The target was an SH3 domain-containing protein from Streptomyces.

Target sequence: MHLTRRLFTTAAAFVLATALSTAPPAAAAPTASAPCTSMWKAAHKVAVRKPAGNEGPVATTASPLVRYLRRGEKVRSCVVAIGRGGRSAYQECGGGSQWRIVLGGQVPARCLKRARP

Starting nanobody, numbered sequentially along the chain: QVQLQESGGGLVQAGGSLRLSCTTSGRTSSIKAVSWFRQAPGEEREFVGAIDLSGGIIYYADSVKGRFTISRDNAKNTFYLQMNSLKTEDTAVYYCAARTGDGNLFSANELYYWGQGTQVTVSS

Computed backbone of the complex, before any changes:
């Protein structure tokens, strides 16, 4: 039986004091990120590598293999890491030291071509 | 714990240059990376570039690679975004953000410390 209605008639004395509350700034809602829509295609089989746990954040040709991209495989990527040369340098695909960030790891940037989404 | 403030925005003609500054204060020793994002009206925040402080590695979005340069001045706790060869498409509010924990520095929703932004307007 949900018939209990209680009327509270004391409304007059309390409503004037609420306007001075300075709420702390709300914690920011999570900021939305623009999605990555750029696609890249492997012209041949290419290793995806991830820096070892105590290495710097850029892969080298000696970094652990995660997987291979097959010839013609497309991957999403919008970011490159700028290697410092030395161990980050690679000779594959005409050589370079820039590594493209893909799901699961990094690939020599010159081994990928821009592809349609 | 960490505060960031951008400066150096303004109006510039296409083909021109600007240098943005991001000054950090507070617990600056806890900062592991600094990222730059931008937001055009009606759009989500887009990653521009970042510097990872553990190895000094710099990352760029494809949209700005070769035109923008990130650098750091340790004496001032200041990070710079040098923007060259500006295009009208670069018009946006530019933000710097700091990463203090483990998080993806390319995704705005994984960063907790933000500056207030500085407007960059590139006219044709």
């Amino acid at each position: 039986m949900h018939l209990t209605r209680r009327l509270f008639t004391t409304a007059a004395a309390f409503v004037l004091a609420t306007a001075l509350s300075t709420a702390p700034p709300a914690a920011a809602a999570p900021t939305a990120s623009a999605p990555c829509t750029s696609m890249w295609k492997a012209a041949h089989k290419v290793a995806v590598r991830k820096p070892a746990g105590n290495e710097g954040p850029v892969a080298t040709t000696a970094s652990p293999l995660v997987r291979y991209l097959r010839r013609g495989e497309k991957v999403r990527s919008c970011v490159v890491a700028i290697g410092r040369g030395g161990r980050s340098a690679y000779q594959e695909c005409g050589g370079g030291s820039q590594w493209r960030i893909v799901l699961g790891g990094q690939v020599p940037a010159r081994c990928l071509k821009r592809a349609r989404p | 714990q960490v505060q960031l403030q951008e400066s150096g925005g303004g109006l510039v003609q296409a083909g021109g240059s600007l240098r943005l500054s991001c000054t950090t204060s507070g617990r600056t020793s806890s900062i592991k990376a600094v990222s730059w994002f931008r937001q055009a009206p009606g759009e989500e925040r887009e990653f521009v570039g970042a510097i990872d402080l553990s190895g000094g590695i710099i990352y760029y979005a494809d949209s700005v690679k070769g035109r923008f340069t990130i650098s750091r001045d340790n004496a001032k706790n200041t990070f710079y975004l040098q923007m060259n060869s500006l295009k009208t498409e670069d018009t946006a509010v530019y933000y710097c953000a700091a990463r203090t924990g483990d998080g993806n520095l390319f995704s705005a929703n994984e960063l907790y410390y933000w500056g207030q932004g500085t407007q960059v307007t590139v006219s044709s």

All structures and outcomes here were computed, and none was confirmed by experiment.

Ile57Asn, in CDR2, was predicted to impair binding. The isoleucine had rested against target Pro57 and Val58, whereas the asparagine reached only Val58. Binder Asp52 picked up the proline, but apparently did not make up for the lost hydrophobic contact.

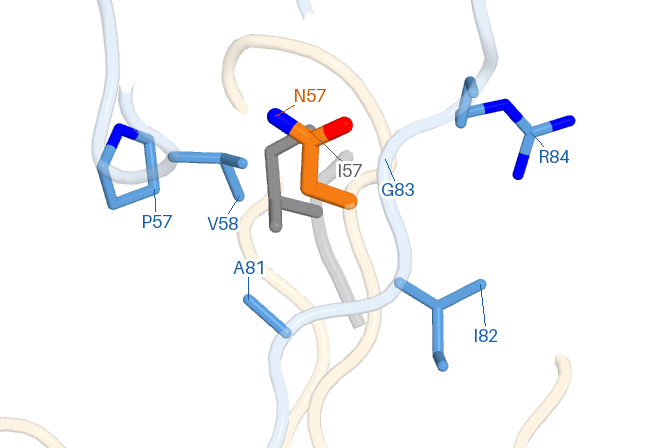
Ile57Asn, with the old side chain gray, the new one orange and target residues, including Pro57 and Val58, blue. Only one of the repeated predictions is pictured each time, with dashes for its possible hydrogen bonds; the text counts only contacts that most of the models share.

Ile58Leu, also in CDR2, was predicted to improve binding and became the current lead. Leucine kept the main-chain hydrogen bond to target Ile82 and added packing against that residue, suggesting that its shape fitted better. Nearby, binder Asp52 met target Pro57, and binder Tyr59 hydrogen-bonded to the proline's backbone.

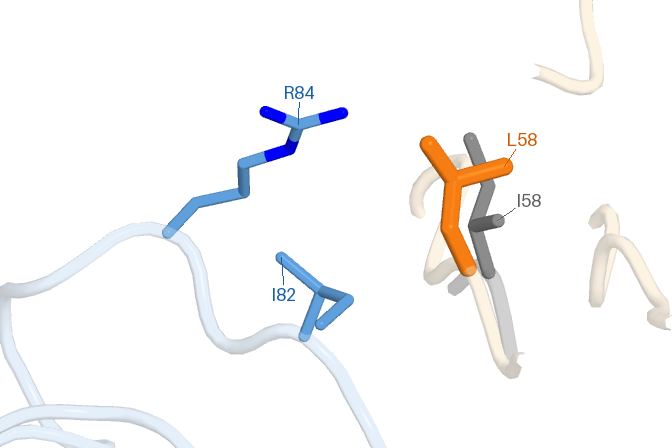
Ile58Leu beside target Ile82 and Arg84.

The Ile57Leu/Leu58Ser variant was expected to be a much weaker binder than the current lead. The replaced residues had covered target Pro57, Val58 and Ile82, but the variant could not be placed reliably on the target, so there were no new contacts to interpret.

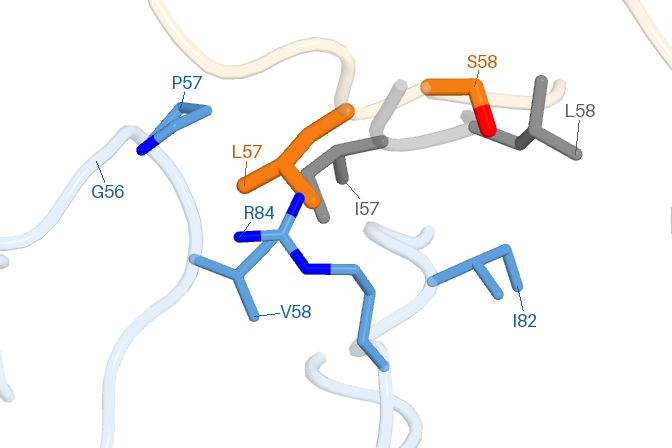
Ile57Leu/Leu58Ser with target Pro57, Val58 and Ile82.

Asp102Arg, in CDR3, left predicted affinity about the same and was not kept. Neither side chain made a lasting contact with the target, which probably explains why reversing the charge mattered so little, although binder Tyr59 lost its bond to target Pro57.

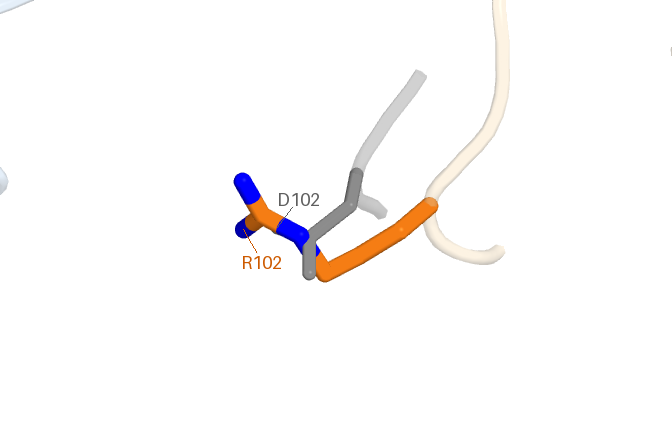
Asp102Arg, with no target residue near enough to be drawn.

With Leu58Ala, predicted affinity was lower. The main-chain bond to target Ile82 survived but the packing did not, presumably because a methyl group was too short. Framework Arg45 also lost a backbone bond to target Ala32.

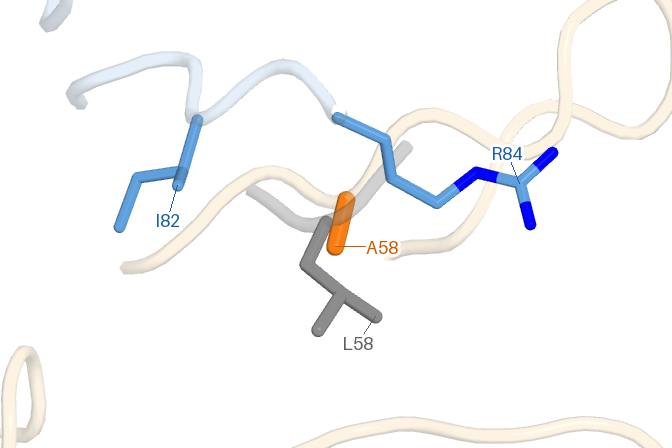
Leu58Ala next to target Ile82 and Arg84.

Ala108Ser, in CDR3, was inferior by the score. Alanine had sat against target Thr31 and Ser33, and serine exchanged that packing for additional hydrogen bonds along Thr31, Ala32 and Ser33. These may not have repaid the cost of taking a hydroxyl out of water, and framework Glu44 and Arg45 both lost contacts with target Ala32.

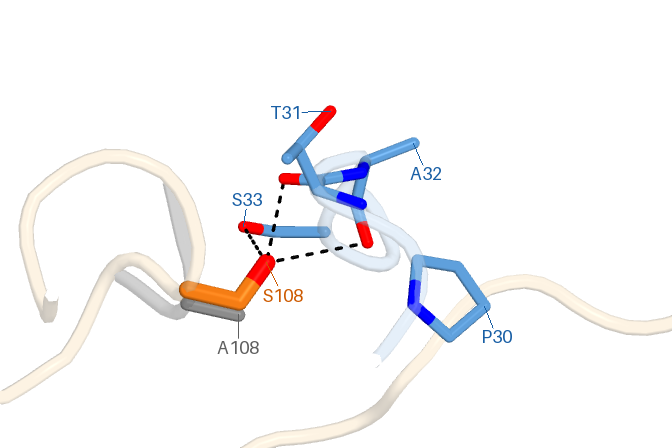
Ala108Ser alongside target Pro30 through Ser33.

Ala108Asp was predicted to impair binding severely. Aspartate only grazed target Pro30 through Ser33, giving up alanine's packing and its backbone bond to Ser33, and binder Glu44 and Arg45 again lost contacts. A carboxylate seemed poorly suited to this uncharged stretch.

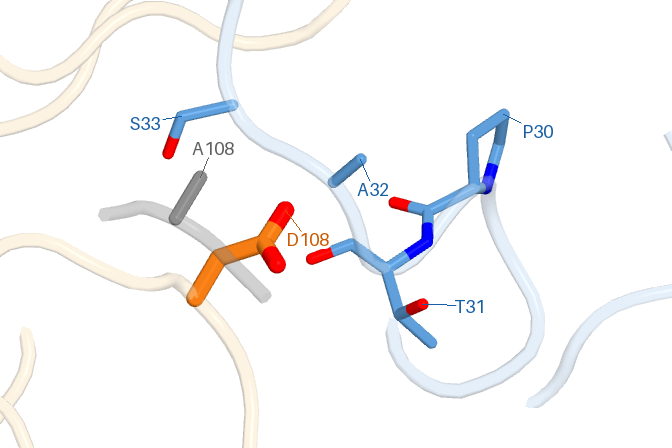
Ala108Asp with target Pro30, Thr31, Ala32 and Ser33.

Ile57Leu, this time alone, gave much lower predicted affinity. Leucine still touched target Pro57 and Val58 and even reached Arg84. Elsewhere, binder Tyr59 shifted its packing from target Ile101 to Pro57, and binder Ala108 stopped packing against target Ser33. These modest rearrangements did not readily explain so large a drop.

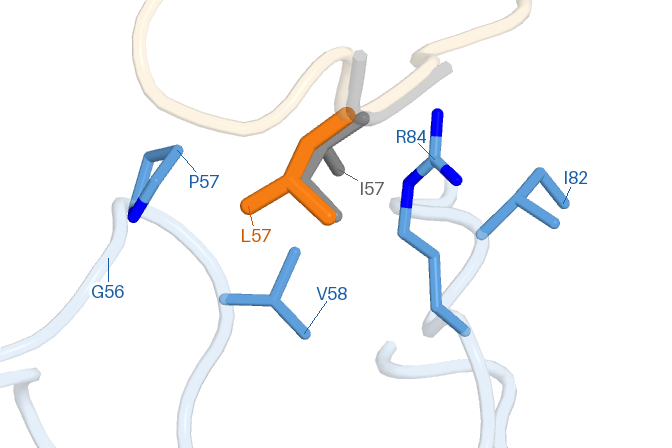
Ile57Leu near target Pro57, Val58 and Arg84.

The Asp52Phe/Ile57Asn variant was expected to be a much stronger binder and became the current lead, with Leu58 retained. In CDR2, Asp52 had touched target Pro57, whereas the phenylalanine lay against target Glu55 and Gly56. Binder Asn57 held only target Val58, and binder Tyr59 moved its hydrogen bond to the backbone of target Gly56. An aromatic ring plausibly suited this loop better than an acid near its glutamate. Ile57Asn had been unfavorable in the starting design, but Asp52Phe was not tried alone, so the gain belonged to the pair.

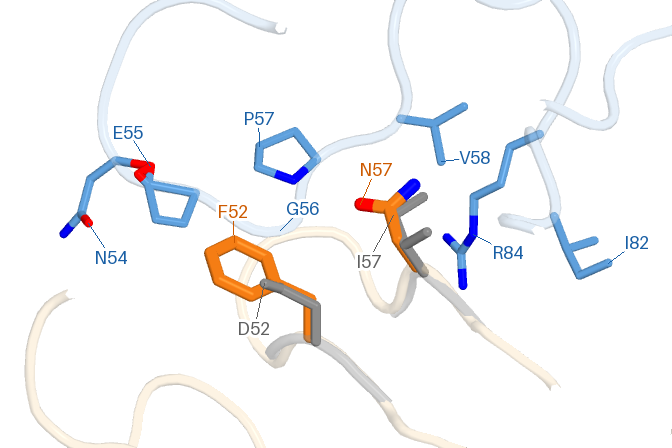
Asp52Phe/Ile57Asn beside the target loop from Asn54 to Val58.

Phe52Ser/Tyr59Leu, both in CDR2, was inferior to the current lead by the score. Serine touched target Pro57 instead of Glu55 and Gly56. Leucine kept target Ala81 and met Pro57, but lacked tyrosine's hydrogen bond to Gly56 and its reach to Ile101. Binder Phe106 and Ala108 also lost packing, and the cost could not be assigned to either change.

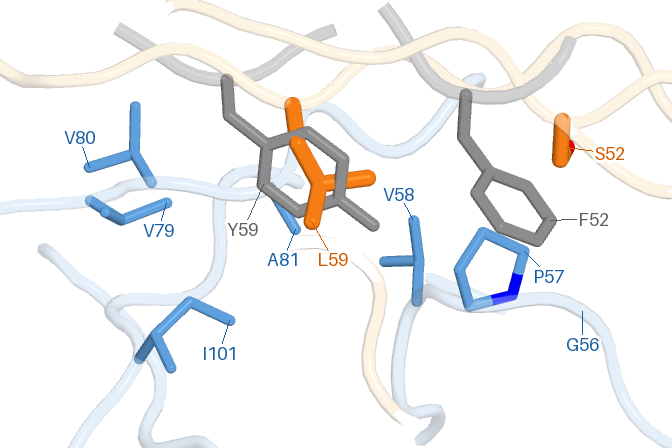
Phe52Ser/Tyr59Leu with target Gly56, Pro57, Ala81 and Ile101.

For Phe52Ser alone, predicted affinity was much lower. Serine made no stable contact where the ring had covered target Glu55 and Gly56, which argued that the large side chain mattered. The contacts did not make clear why this cost more than the preceding double change.

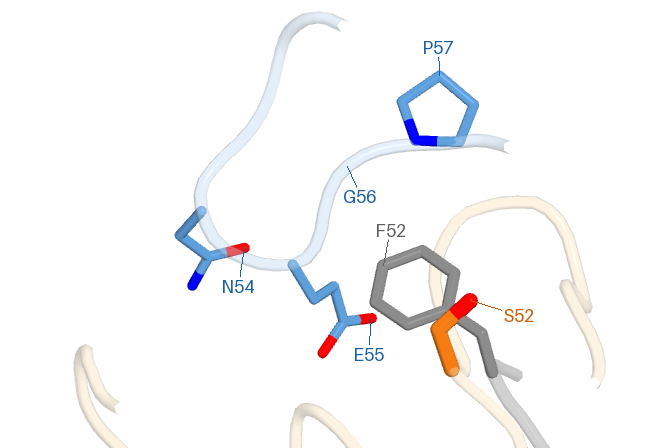
Phe52Ser near target Asn54, Glu55, Gly56 and Pro57.

Leu58Glu was predicted to impair binding. Glutamate kept the main-chain bond to target Ile82 but traded the packing there for a salt bridge with target Arg84, while binder Phe52 left target Glu55 and Gly56. The ion pair was apparently a poor substitute for leucine's nonpolar fit.

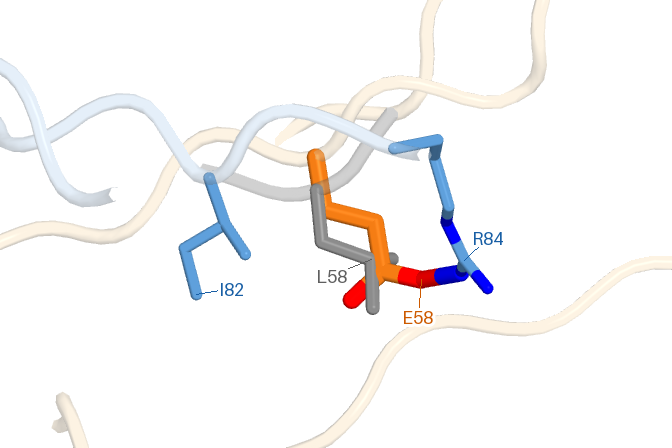
Leu58Glu beside target Ile82 and Arg84.

Gly55Arg/Asn104Pro, in CDR2 and CDR3 respectively, was superior by the score, and both changes joined the current lead. Arg55 made a backbone bond to target Arg84 just as glycine had, and position 104 had no persistent target contact before or after. The new contacts came from the framework, where Arg45 engaged target Pro30 and Ser33 and Glu46 met target Ala34. Meanwhile, binder Phe52 and the Tyr59 hydrogen bond shifted from target Gly56 to Pro57. An indirect effect on loop shape, perhaps stiffening by proline, was possible, but neither change was introduced alone.

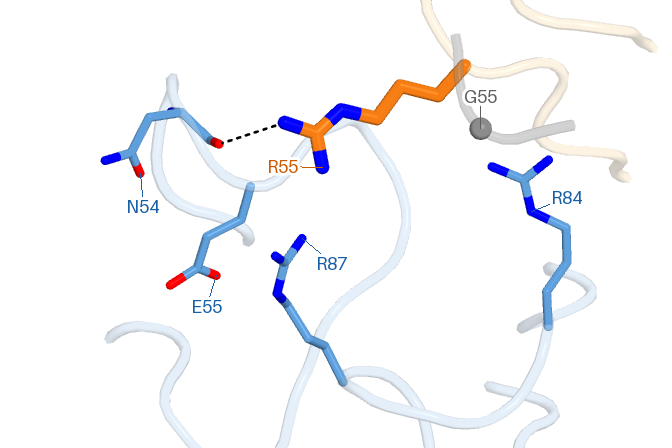
Gly55Arg among target Asn54, Glu55, Arg84 and Arg87.

Asn57Pro/Ala108Val was expected to be a far weaker binder. The new proline touched target Pro57 but no longer Val58, while valine kept alanine's contacts and added target Ala32. Binder Leu58 lost its packing on target Ile82, binder Arg45 its bond to target Ser33, and binder Lys65 approached the like charge of target Arg100. Either a constrained CDR2 backbone or extra bulk at 108 could have shifted the binder.

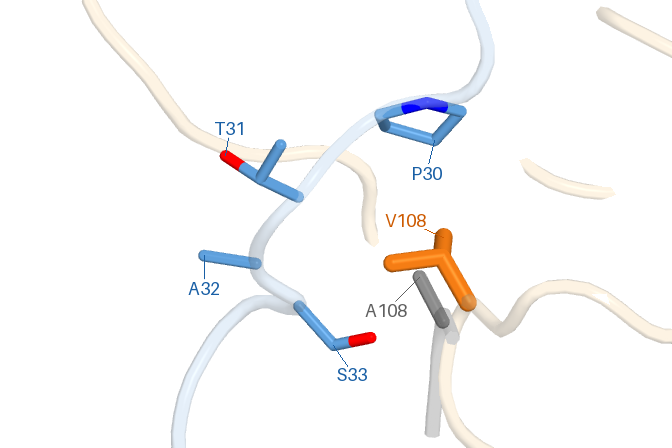
Ala108Val alongside target Pro30 through Ser33.

Predicted affinity was lower with Arg55Asn. The asparagine merely brushed target Pro57 and Arg84, without the earlier backbone bond. Binder Asn57 gained a bond to the Arg84 backbone, but binder Leu58 no longer packed against target Ile82 and binder Lys65 neared target Arg100. Arginine may therefore have helped seat CDR2.

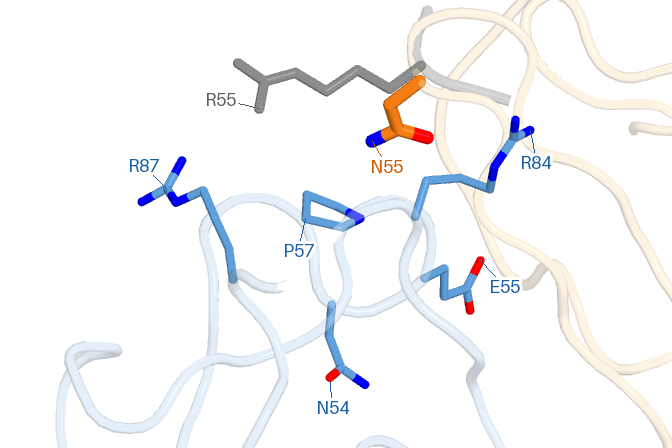
Arg55Asn near target Glu55, Pro57 and Arg84.

Ala33Arg/Leu58Met was far inferior by the score. Position 33, in CDR1, had no consistent target contact with either side chain. Methionine, though hydrophobic, kept only the main-chain bond to target Ile82, and framework Glu44 and Arg45 lost contacts around target Pro30 to Ser33. Losing leucine's fit probably contributed, but an indirect effect of the arginine could not be excluded.

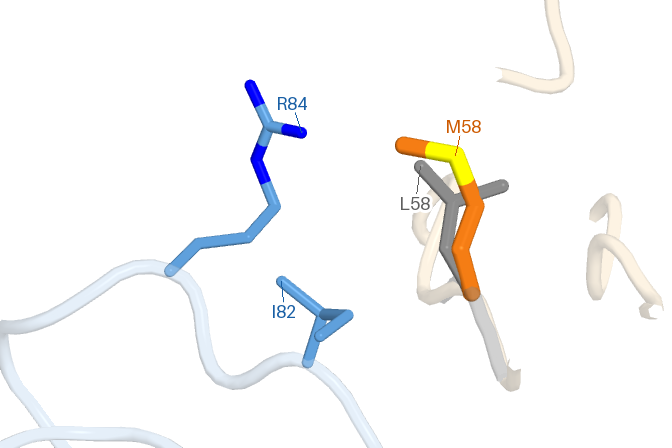
Leu58Met with target Ile82 and Arg84.

Arg55Gly/Leu58Thr was predicted to impair binding greatly. Glycine hardly reached target Arg84, and threonine retained the main-chain bond to target Ile82 without packing against it. Binder Arg45 also lost its bond to target Ser33. Glycine had bonded to Arg84 in an earlier lead, so the damage may have depended on the residues that accompanied it.

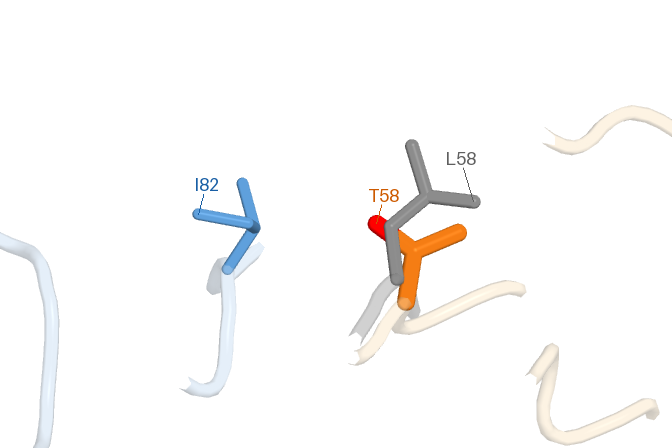
Leu58Thr next to target Ile82.

The best design overall carried Asp52Phe/Gly55Arg/Ile57Asn/Ile58Leu/Asn104Pro and was expected to be a much stronger binder than the starting nanobody, with a confidently modelled interface.

Final sequence: QVQLQESGGGLVQAGGSLRLSCTTSGRTSSIKAVSWFRQAPGEEREFVGAIFLSRGNLYYADSVKGRFTISRDNAKNTFYLQMNSLKTEDTAVYYCAARTGDGPLFSANELYYWGQGTQVTVSS

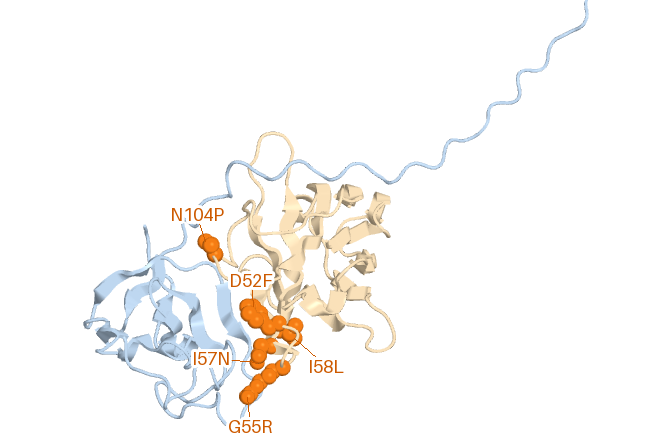
The final complex, with the target pale blue, the binder pale orange and the side chains that differ from the start as orange spheres.

The predictions favored a binder that paired its backbone with the target's, through binder Leu58, Tyr60 and Asp62 opposite target Ile82, Val80 and Cys78. Around this pairing, binder Phe47 and Phe106 covered target Val79, and Asp62 formed a salt bridge with target Arg100, though those positions were never varied. Position 58 did best with leucine, the only residue tried there that was seen to pack against Ile82.

At the target's Glu55 to Val58 loop, the preferred combination was an aromatic ring at binder position 52, with asparagine at 57 and tyrosine at 59. Binder Arg55 and Pro104 were favored as a pair. Along target Pro30 to Ala34, the predictions favored a small nonpolar alanine at binder position 108, with framework Glu44, Arg45 and Glu46 lying close to the target. They argued against serine at 52, leucine at 57, a shortened or acidic side chain at 58, and polar or charged groups at 108. Extra hydrogen bonds at 108 or a salt bridge at 58 did not compensate for the packing they replaced.